User: What surface of the target does this minibinder cover? The target is the reverse transcriptase zinc-binding domain from Macleaya cordata.

Target: MPLNNLKKRGHHIANGCYLCLDQVESPPHVLLHCTYSHEIWDEIIPRFGWCWVCPSSVLSFAQSWPSKGFSKIGKLIWQFVPAAIFWTIWIERNRRVFDNKSKDPIVLSHEVKTLIHFWVSSHYQDLKIPLHQFIFNWDTLFM

Starting binder: SILEKLEKILEEAEKSGNPLAVPYLQLMIMKMQQASSPKEAKELFEIILAFYEAQADEDDEDDKKIISALKDILKKFEAMVKEEEKEEEEN

Here is the predicted structure of the unmutated complex.
């Protein structure tokens, strides 16, 4: 049985998603609809007073969150969220493909928040929001 | 090339200190360098552009200019993908 690439969950089928191992890999799937990526979005979307329903189209997805109810600081932070999620999902996908290593969604969500903190702190130095608030009190940033 | 146009736009955004555009442009460039096909590259570009446009303030003139330039680039992407599809059908 010389199939060295078969792993605990079976072998990767051609065009299969490296994150969920269930569906064909495509940009909309990897970034938005994959169960793994959806868990990242669920961890990042603030959990106060609204219900997220994942739209099927990219445009509807991009336009679907209720940023109108966010604080001024929350709106600023939210502008960077899609870029940070896409960046970290891509790095995680590559880690699985090339390094055969993976991180669970909670660890990756902390990396998303850390990246946003870096961008915000680098460009808005008068805000002085500590990193631990981003990671451990994320929802309070949007209130 | 499309990549060269994006790199020029990124350079200008970095020089002007545009904090929102830079991460989105860097992401577009990285995804294009690593895409497996022009069709995949176009899809990634479209997704990232849609999210950048949705996050940008309607009143931010710098972001509006960048988004307009990126939409022009998307038209070139669409033409390039159609040309590749024609070649595949003929072969």
């Amino acid at each position: 049985m010389p199939l060295n690439n078969l792993k605990k969950r079976g072998h990767h089928i051609a065009n299969g998603c490296y994150l969920c191992l269930d569906q064909v890999e495509s940009p909309p799937h990897v970034l938005l609809h994959c169960t793994y990526s959806h868990e990242i979005w669920d961890e990042i979307i603030p959990r106060f007073g609204w219900c997220w329903v994942c739209p099927s189209s990219v445009l509807s997805f991009a336009q679907s969150w209720p940023s109108k109810g966010f604080s001024k600081i929350g709106k600023l932070i939210w502008q960077f969220v899609p870029a940070a999620i896409f960046w970290t999902i891509w790095i995680e996908r590559n880690r699985r493909v090339f390094d055969n290593k993976s991180k669970d969604p909670i660890v990756l969500s902390h990396e998303v928040k850390t990246l946003i903190h870096f961008w915000v702190s680098s460009h808005y130095q008068d805000l002085k929001i500590p990193l631990h608030q981003f990671i451990f009190n994320w929802d309070t940033l949007f209130m | 090339s499309i990549l060269e146009k994006l790199e020029k736009i990124l350079e200008e955004a970095e020089k002007s200190g545009n904090p929102l555009a830079v991460p989105y442009l860097q992401l577009m460039i990285m995804k294009m360098q690593q895409a497996s096909s022009p069709k995949e590259a176009k899809e990634l570009f479209e997704i990232i552009l849609a999210f950048y446009e949705a996050q940008a303030d309607e009143d931010d003139e710098d972001d509006k200019k960048i988004i307009s330039a990126l939409k022009d680039i998307l038209k070139k992407f669409e033409a390039m993908v159609k040309e590749e599809e024609k070649e595949e059908e003929e072969n």

Advisor: It covers a largely helical, nonpolar face. The binder's second helix lies along target F80, A83, W87 and W90, and its third crosses target P27, L31, V58, A62 and F86. All structures and effects on binding here are computed, not measured.

User: Does Y24->R/L27->M/Q34->E/E40->D improve affinity?

Advisor: No, predicted affinity drops sharply. In the parent, the best design so far, Y24 hydrogen-bonds to the backbone of target Q79, L27 meets target F86 and W87, Q34 bonds to target W90, and E40 touches target P27. The mutant cannot be placed reliably, so its contacts offer no explanation.

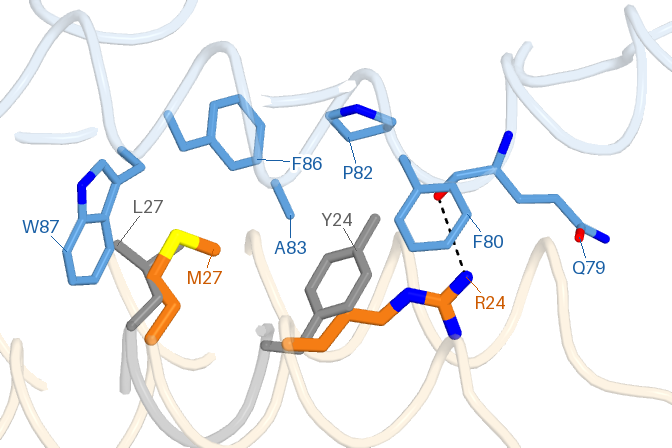
Binder L27->M and Y24->R near target Q79, A83, F86 and W87, with old side chains gray, new ones orange and target residues blue. In every panel, a dashed line is a polar contact in that particular model; some don't hold up in repeat predictions, and the text doesn't count them.

User: How does P23->A/M30->F/E43->K/Q55->P stack up against the parent?

Advisor: Far behind in predicted binding. Binder A23 keeps its contacts, but F30 loses target W90 and K43 loses target P27. Binder Q34's bond to W90 also goes. P55 still meets target Q79, though proline may strain the helix.

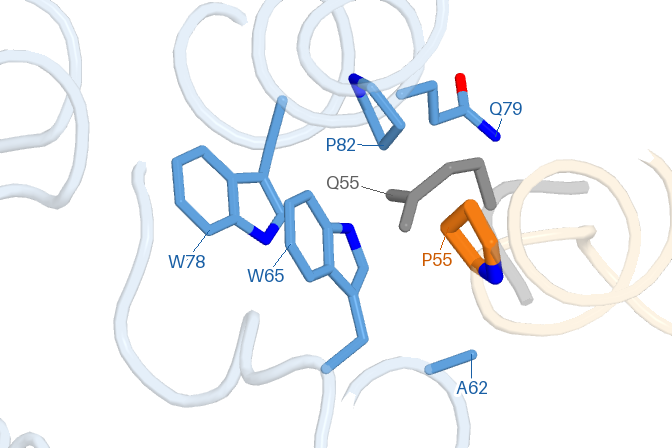
Binder Q55->P beside target W65, Q79 and P82.

User: Does K31->F/E40->Q cost any binding?

Advisor: No, it gains predicted binding and becomes the parent. Binder K31 touched only target W90, whereas F31 also reaches target L31 and F86. Binder Q40 shifts from target P27 to W90. An aromatic ring and a neutral amide plausibly suit this greasy patch better than charges, though their contributions cannot be separated.

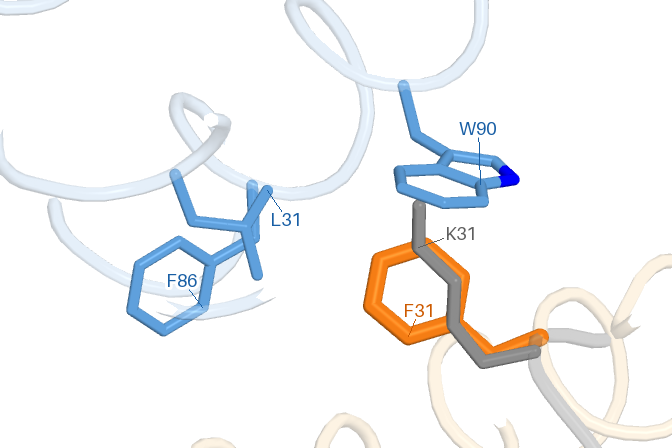
Binder K31->F with target L31, F86 and W90.

User: Does L27->F/Q34->R/E43->Y/I47->T help or hurt?

Advisor: It is predicted to hurt badly. Binder I47 spanned target P27, P28, L31, V58 and F86, but the smaller, polar threonine retains only V58. Binder R34 loses hydrogen bonds to target W90 and N94. New contacts from binder F27 to target W90 and Y43 to target P28 apparently cannot compensate.

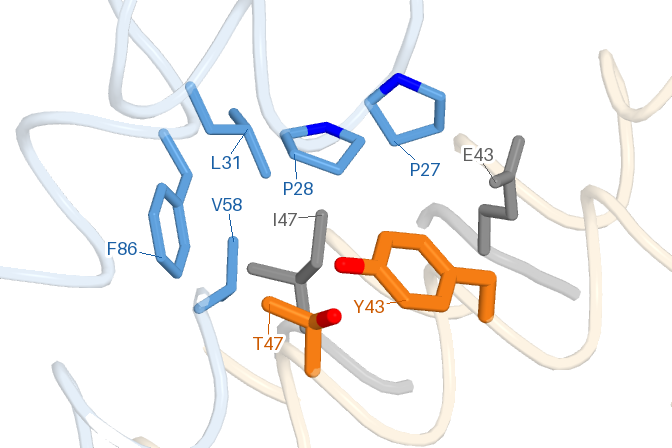
Binder I47->T and E43->Y near target P27, P28, V58 and F86.

User: Is affinity better with P19->K/I47->F?

Advisor: No, computed affinity falls. Binder K19 still touches target H123 and Y124. F47 gains target L32 but gives up P27 and P28, while binder F31 loses target L31 and F86. The ring may crowd a space that isoleucine fits.

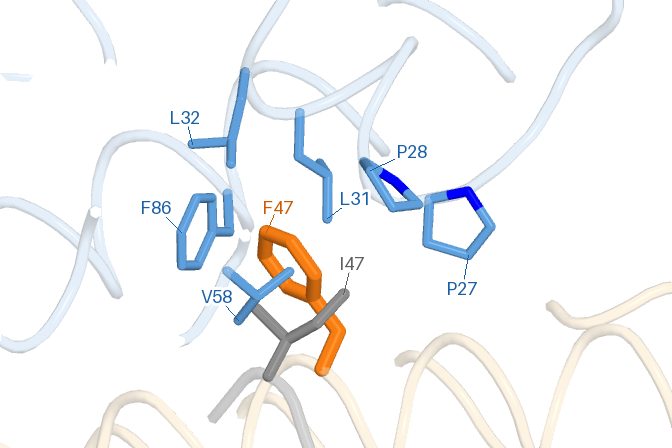
Binder I47->F among target P27, P28, L31, L32 and F86.

User: Where does M30->K/E43->Y/I47->L/F51->Y stand against the parent?

Advisor: Well behind, as modelled. Binder K30 loses target W90 and I91, L47 trades all of isoleucine's partners for target L32, and Y51 loses target F61. Binder Y43 adds target P28, but the nonpolar center of the interface seems to fit less well.

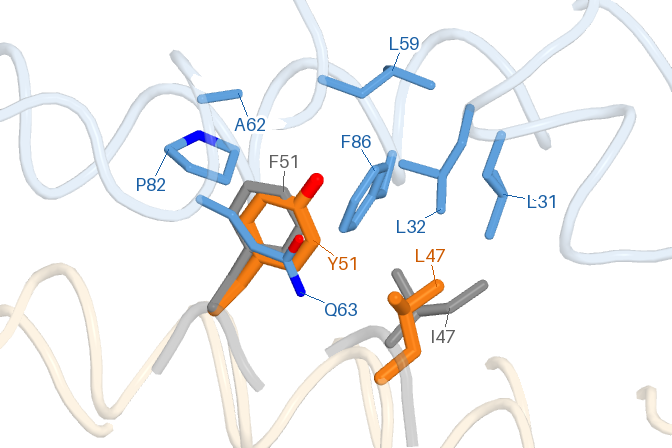
Binder F51->Y and I47->L near target L31, L32, A62 and F86.

User: Is any binding lost with F31->N/F51->M?

Advisor: Yes, the predicted loss is large. Binder N31 has no lasting contact where phenylalanine met target L31, F86 and W90. Binder M51 keeps most of its neighbors, swapping target L32 for W65. Losing either aromatic ring could be responsible.

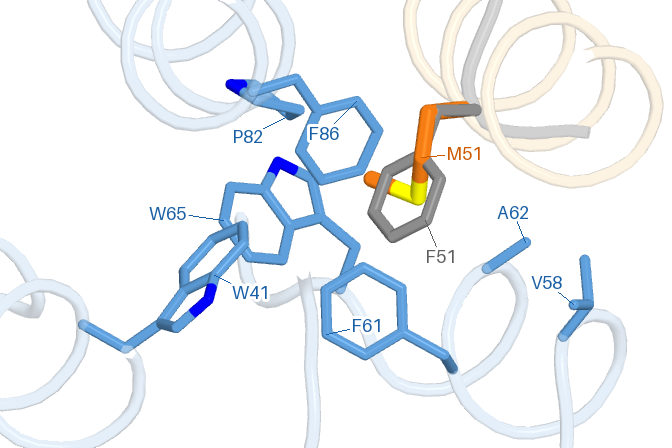
Binder F51->M among target F61, A62, W65, P82 and F86.

User: What does L44->V/I47->R do to binding?

Advisor: It hurts, by prediction. Binder V44 exchanges target W90 for P28, and R47 touches only target L32. A long, charged side chain is probably a poor match for isoleucine's nonpolar site.

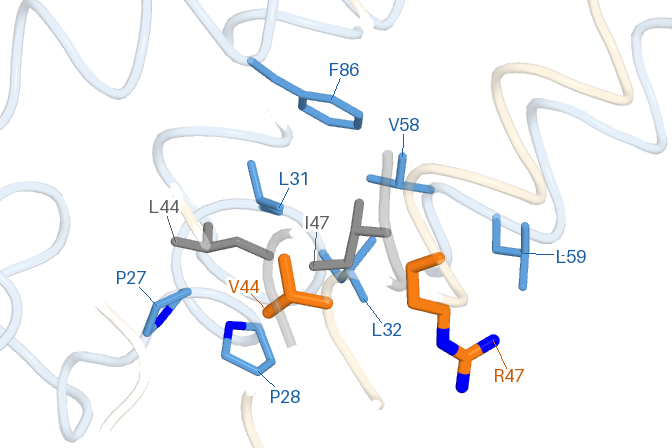
Binder I47->R and L44->V near target P27, L31, L32 and V58.

User: Does Q26->F/A50->H raise affinity?

Advisor: No, predicted affinity is steady. Binder F26 only grazes target W87, which glutamine rested against. Binder H50 reaches target L59, where alanine merely brushed V58 and A62. Both positions look peripheral.

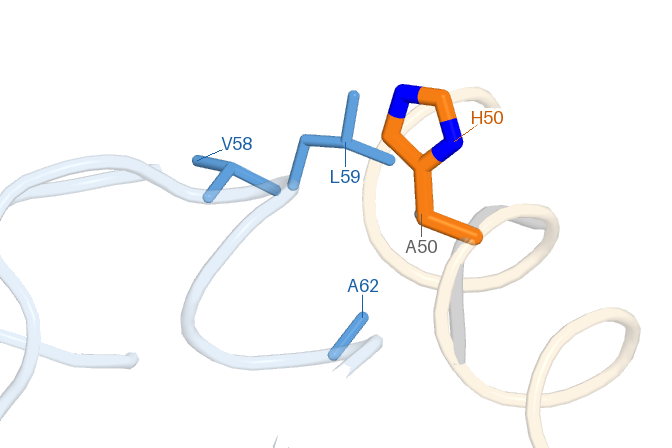
Binder A50->H near target V58, L59 and A62.

User: How does P23->A/L27->V/A54->V/Q55->N compare with the parent?

Advisor: It is ahead in predicted binding and becomes the new parent. Binder A23 keeps target F80 and W119, V27 keeps target A83 and W87 but loses F86, and V54 stays on target A62. Binder N55 leaves target W65 and makes a backbone hydrogen bond with Q79, while binder Q26 now bonds to target W119. Binder F31 loses target L31 and F86. The helices may settle better overall, but no single replacement can be credited.

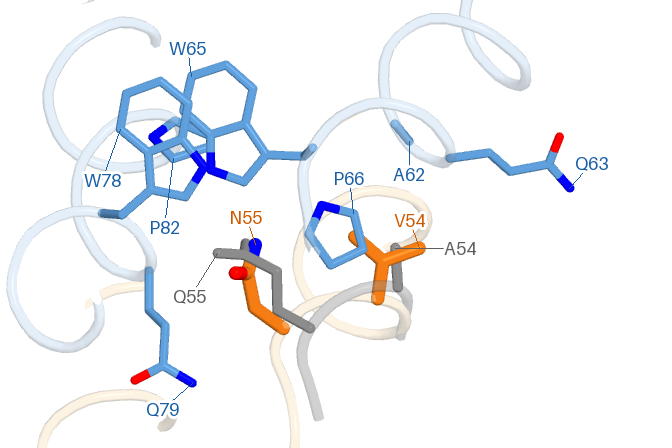
Binder Q55->N and A54->V near target A62, W65 and Q79.

User: Does A35->D/S37->A/E43->A/F51->H cost anything?

Advisor: Yes, predicted binding is lost. Binder loop positions 35 and 37 make no lasting target contact before or after, and A43 still touches target P27. Binder H51 loses target L32 and F61, suggesting that a smaller, polar ring fills this pocket poorly.

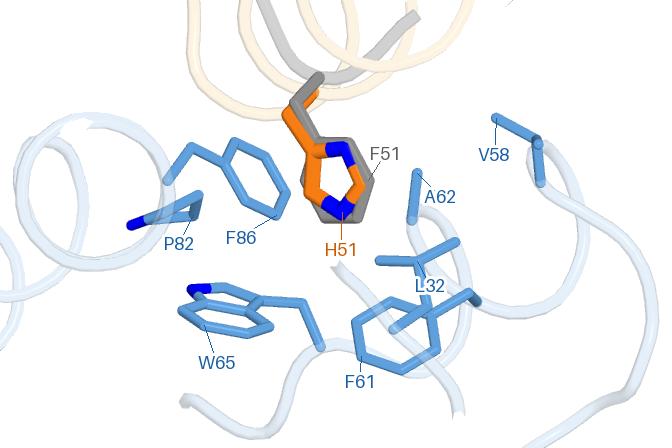
Binder F51->H among target L32, F61, A62, P82 and F86.

User: Does Y24->Q/Q40->W/I47->M/A50->D help or hurt?

Advisor: It hurts greatly in the prediction. Binder Q24 loses tyrosine's hydrogen bond to target Q79 and only skims A83. Binder D50 puts a charge near target V58. Either could matter, since binder W40 adds target E25, S26 and P27, and M47 keeps isoleucine's partners and adds target L32. More contact need not mean a better fit.

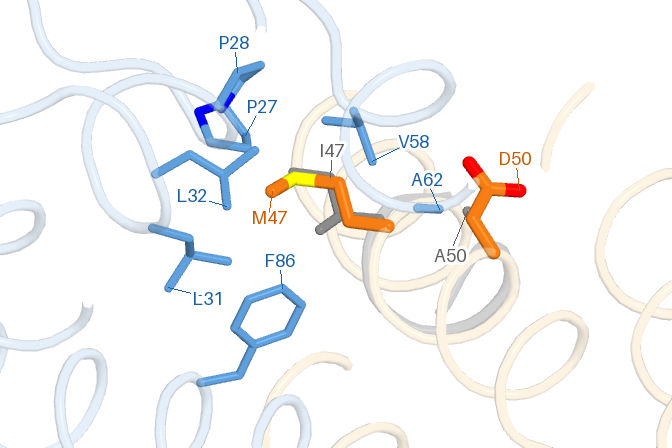
Binder I47->M and A50->D near target L31, L32, V58 and A62.

User: Does affinity improve with M32->V/Q33->E/S36->A/D72->E?

Advisor: No, computed affinity stays about the same. None of these binder positions touches the target consistently, before or after, which probably explains the tolerance.

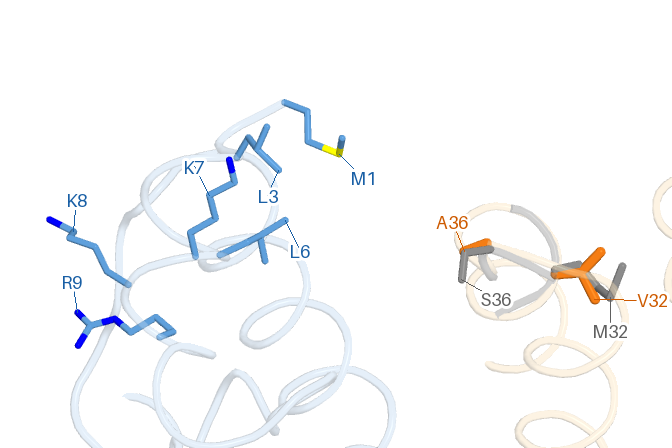
Binder S36->A and M32->V, shown with target M1, L3 and L6.

User: How does V27->N/M32->L/S36->A/L44->F measure up?

Advisor: Roughly level in predicted binding. Binder N27 hydrogen-bonds to the target backbone at A83 and W87, F44 adds target L31, and positions 32 and 36 stay out of contact. Binder Q26 loses its bond to target W119 and M30 loses target I91, so gains and losses may cancel.

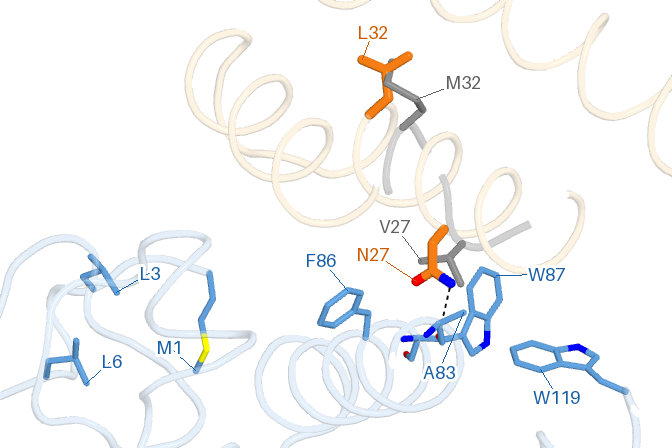
Binder V27->N and M32->L, shown with target A83, F86 and W87.

User: Is there a binding cost to Q33->E/Q34->T?

Advisor: No, predicted binding holds. Binder E33 stays clear of the target, and T34 hydrogen-bonds to target W90 where glutamine bonded to N94. One polar contact seems to substitute for the other.

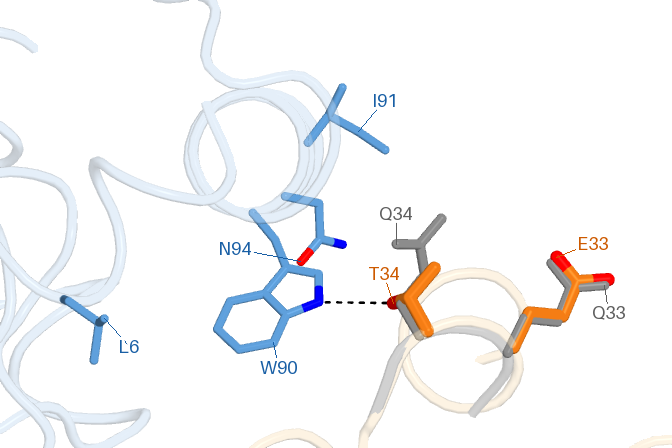
Binder Q34->T and Q33->E near target W90 and N94.

User: Does Q34->T/V54->A help or hurt?

Advisor: Neither, as modelled. Binder T34 again switches from target N94 to W90, and A54 touches target A62 just as valine does. Valine's extra bulk therefore seems dispensable.

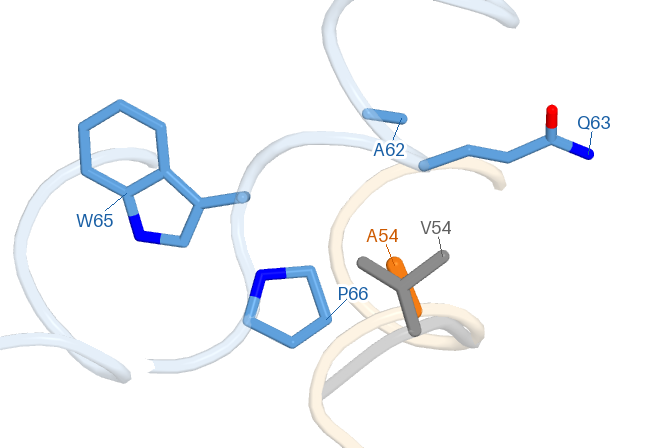
Binder V54->A beside target A62 and Q63.

User: Does A23->E/F31->Y/L44->F/V54->L strengthen binding?

Advisor: No, predicted affinity barely changes. Binder E23 adds hydrogen bonds to target W119 and H123, and Y31 bonds to the backbone of target F86. Binder F44 adds target V30 and L31, while L54 moves from target A62 to Q63. The new bonds may only repay the cost of shedding water, and binder Q26 loses its own bond to W119.

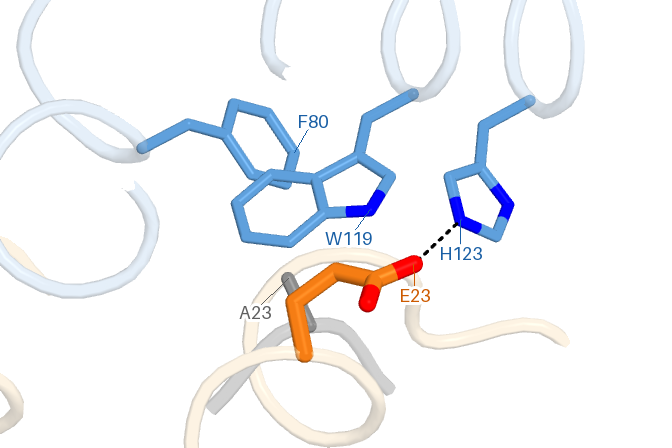
Binder A23->E with target F80, W119 and H123.

User: How does Y24->R/L44->P fare against the parent?

Advisor: It is predicted to fall far behind. Binder R24 loses the hydrogen bond to target Q79 and scarcely reaches A83. Binder P44 loses target W90 and may distort the third helix, where I47 also slips off target P27.

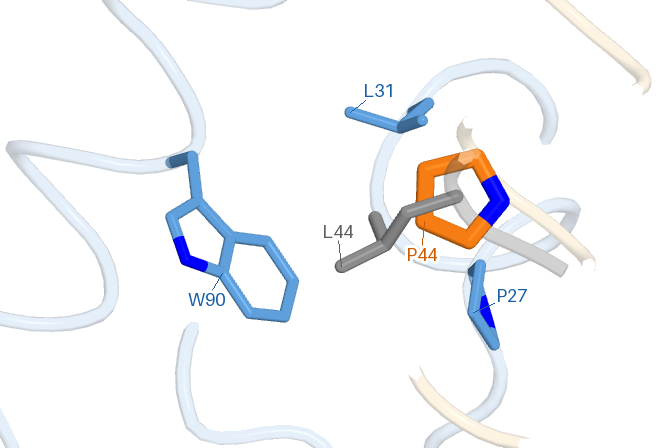
Binder L44->P near target P27, L31 and W90.

User: Does M30->A/A35->N/L44->I/I48->R cost any binding?

Advisor: Yes, a great deal by prediction. Binder A30 loses target W90 and I91, I44 also loses W90, and R48 brings a charge against target F86. Binder N35 stays out of contact. Uncovering W90 is a plausible cause, though the charge could contribute.

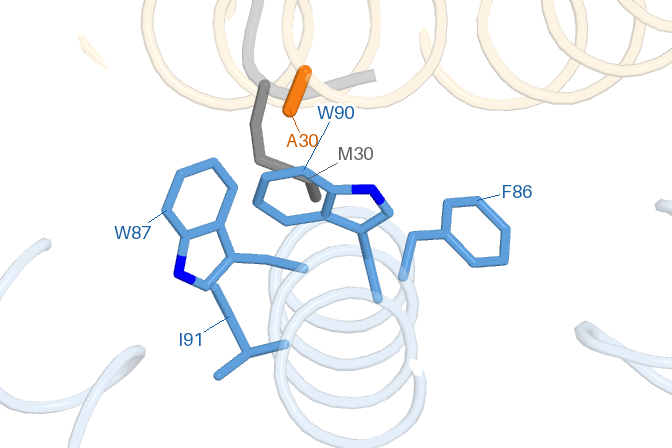
Binder M30->A with target W87, W90 and I91.

User: Which design is best overall, and what does this target want?

Advisor: The best predicted binder carries P23->A/L27->V/K31->F/E40->Q/A54->V/Q55->N, and its interface is modelled with confidence.

Final binder: SILEKLEKILEEAEKSGNPLAVAYLQVMIMFMQQASSPKQAKELFEIILAFYEVNADEDDEDDKKIISALKDILKKFEAMVKEEEKEEEEN

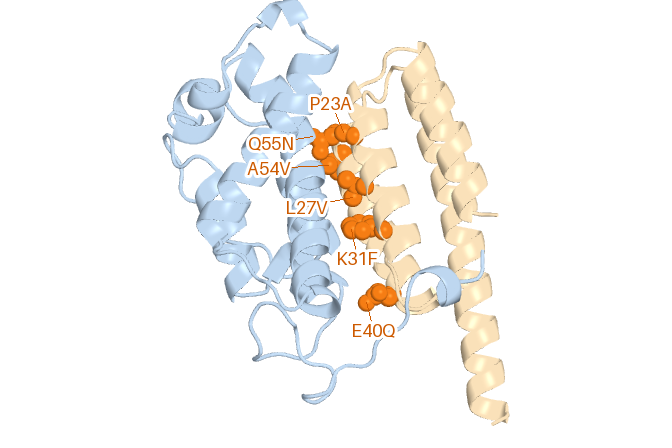
The final complex, with the target pale blue, the binder pale orange and side chains that differ from the start as orange spheres.

The predictions favor a closely fitted nonpolar center: binder I47 between target P27, L31, V58 and F86, binder F51 against target L32, F61 and P82, and binder M30 over target W87, W90 and I91. They also favor binder Y24, bonded to the backbone of target Q79. Every mutant altering one of these does worse, though always alongside other replacements.

Beside target W90, the predictions favor an aromatic ring at binder position 31, leucine or phenylalanine at 44, and glutamine or threonine at 34. Binder positions 23, 27 and 54 accept some variety, and 32, 33 and 36 appear tolerant. The changes to avoid are charges in the nonpolar center, reshaping or shrinking its side chains, and new prolines in the third helix.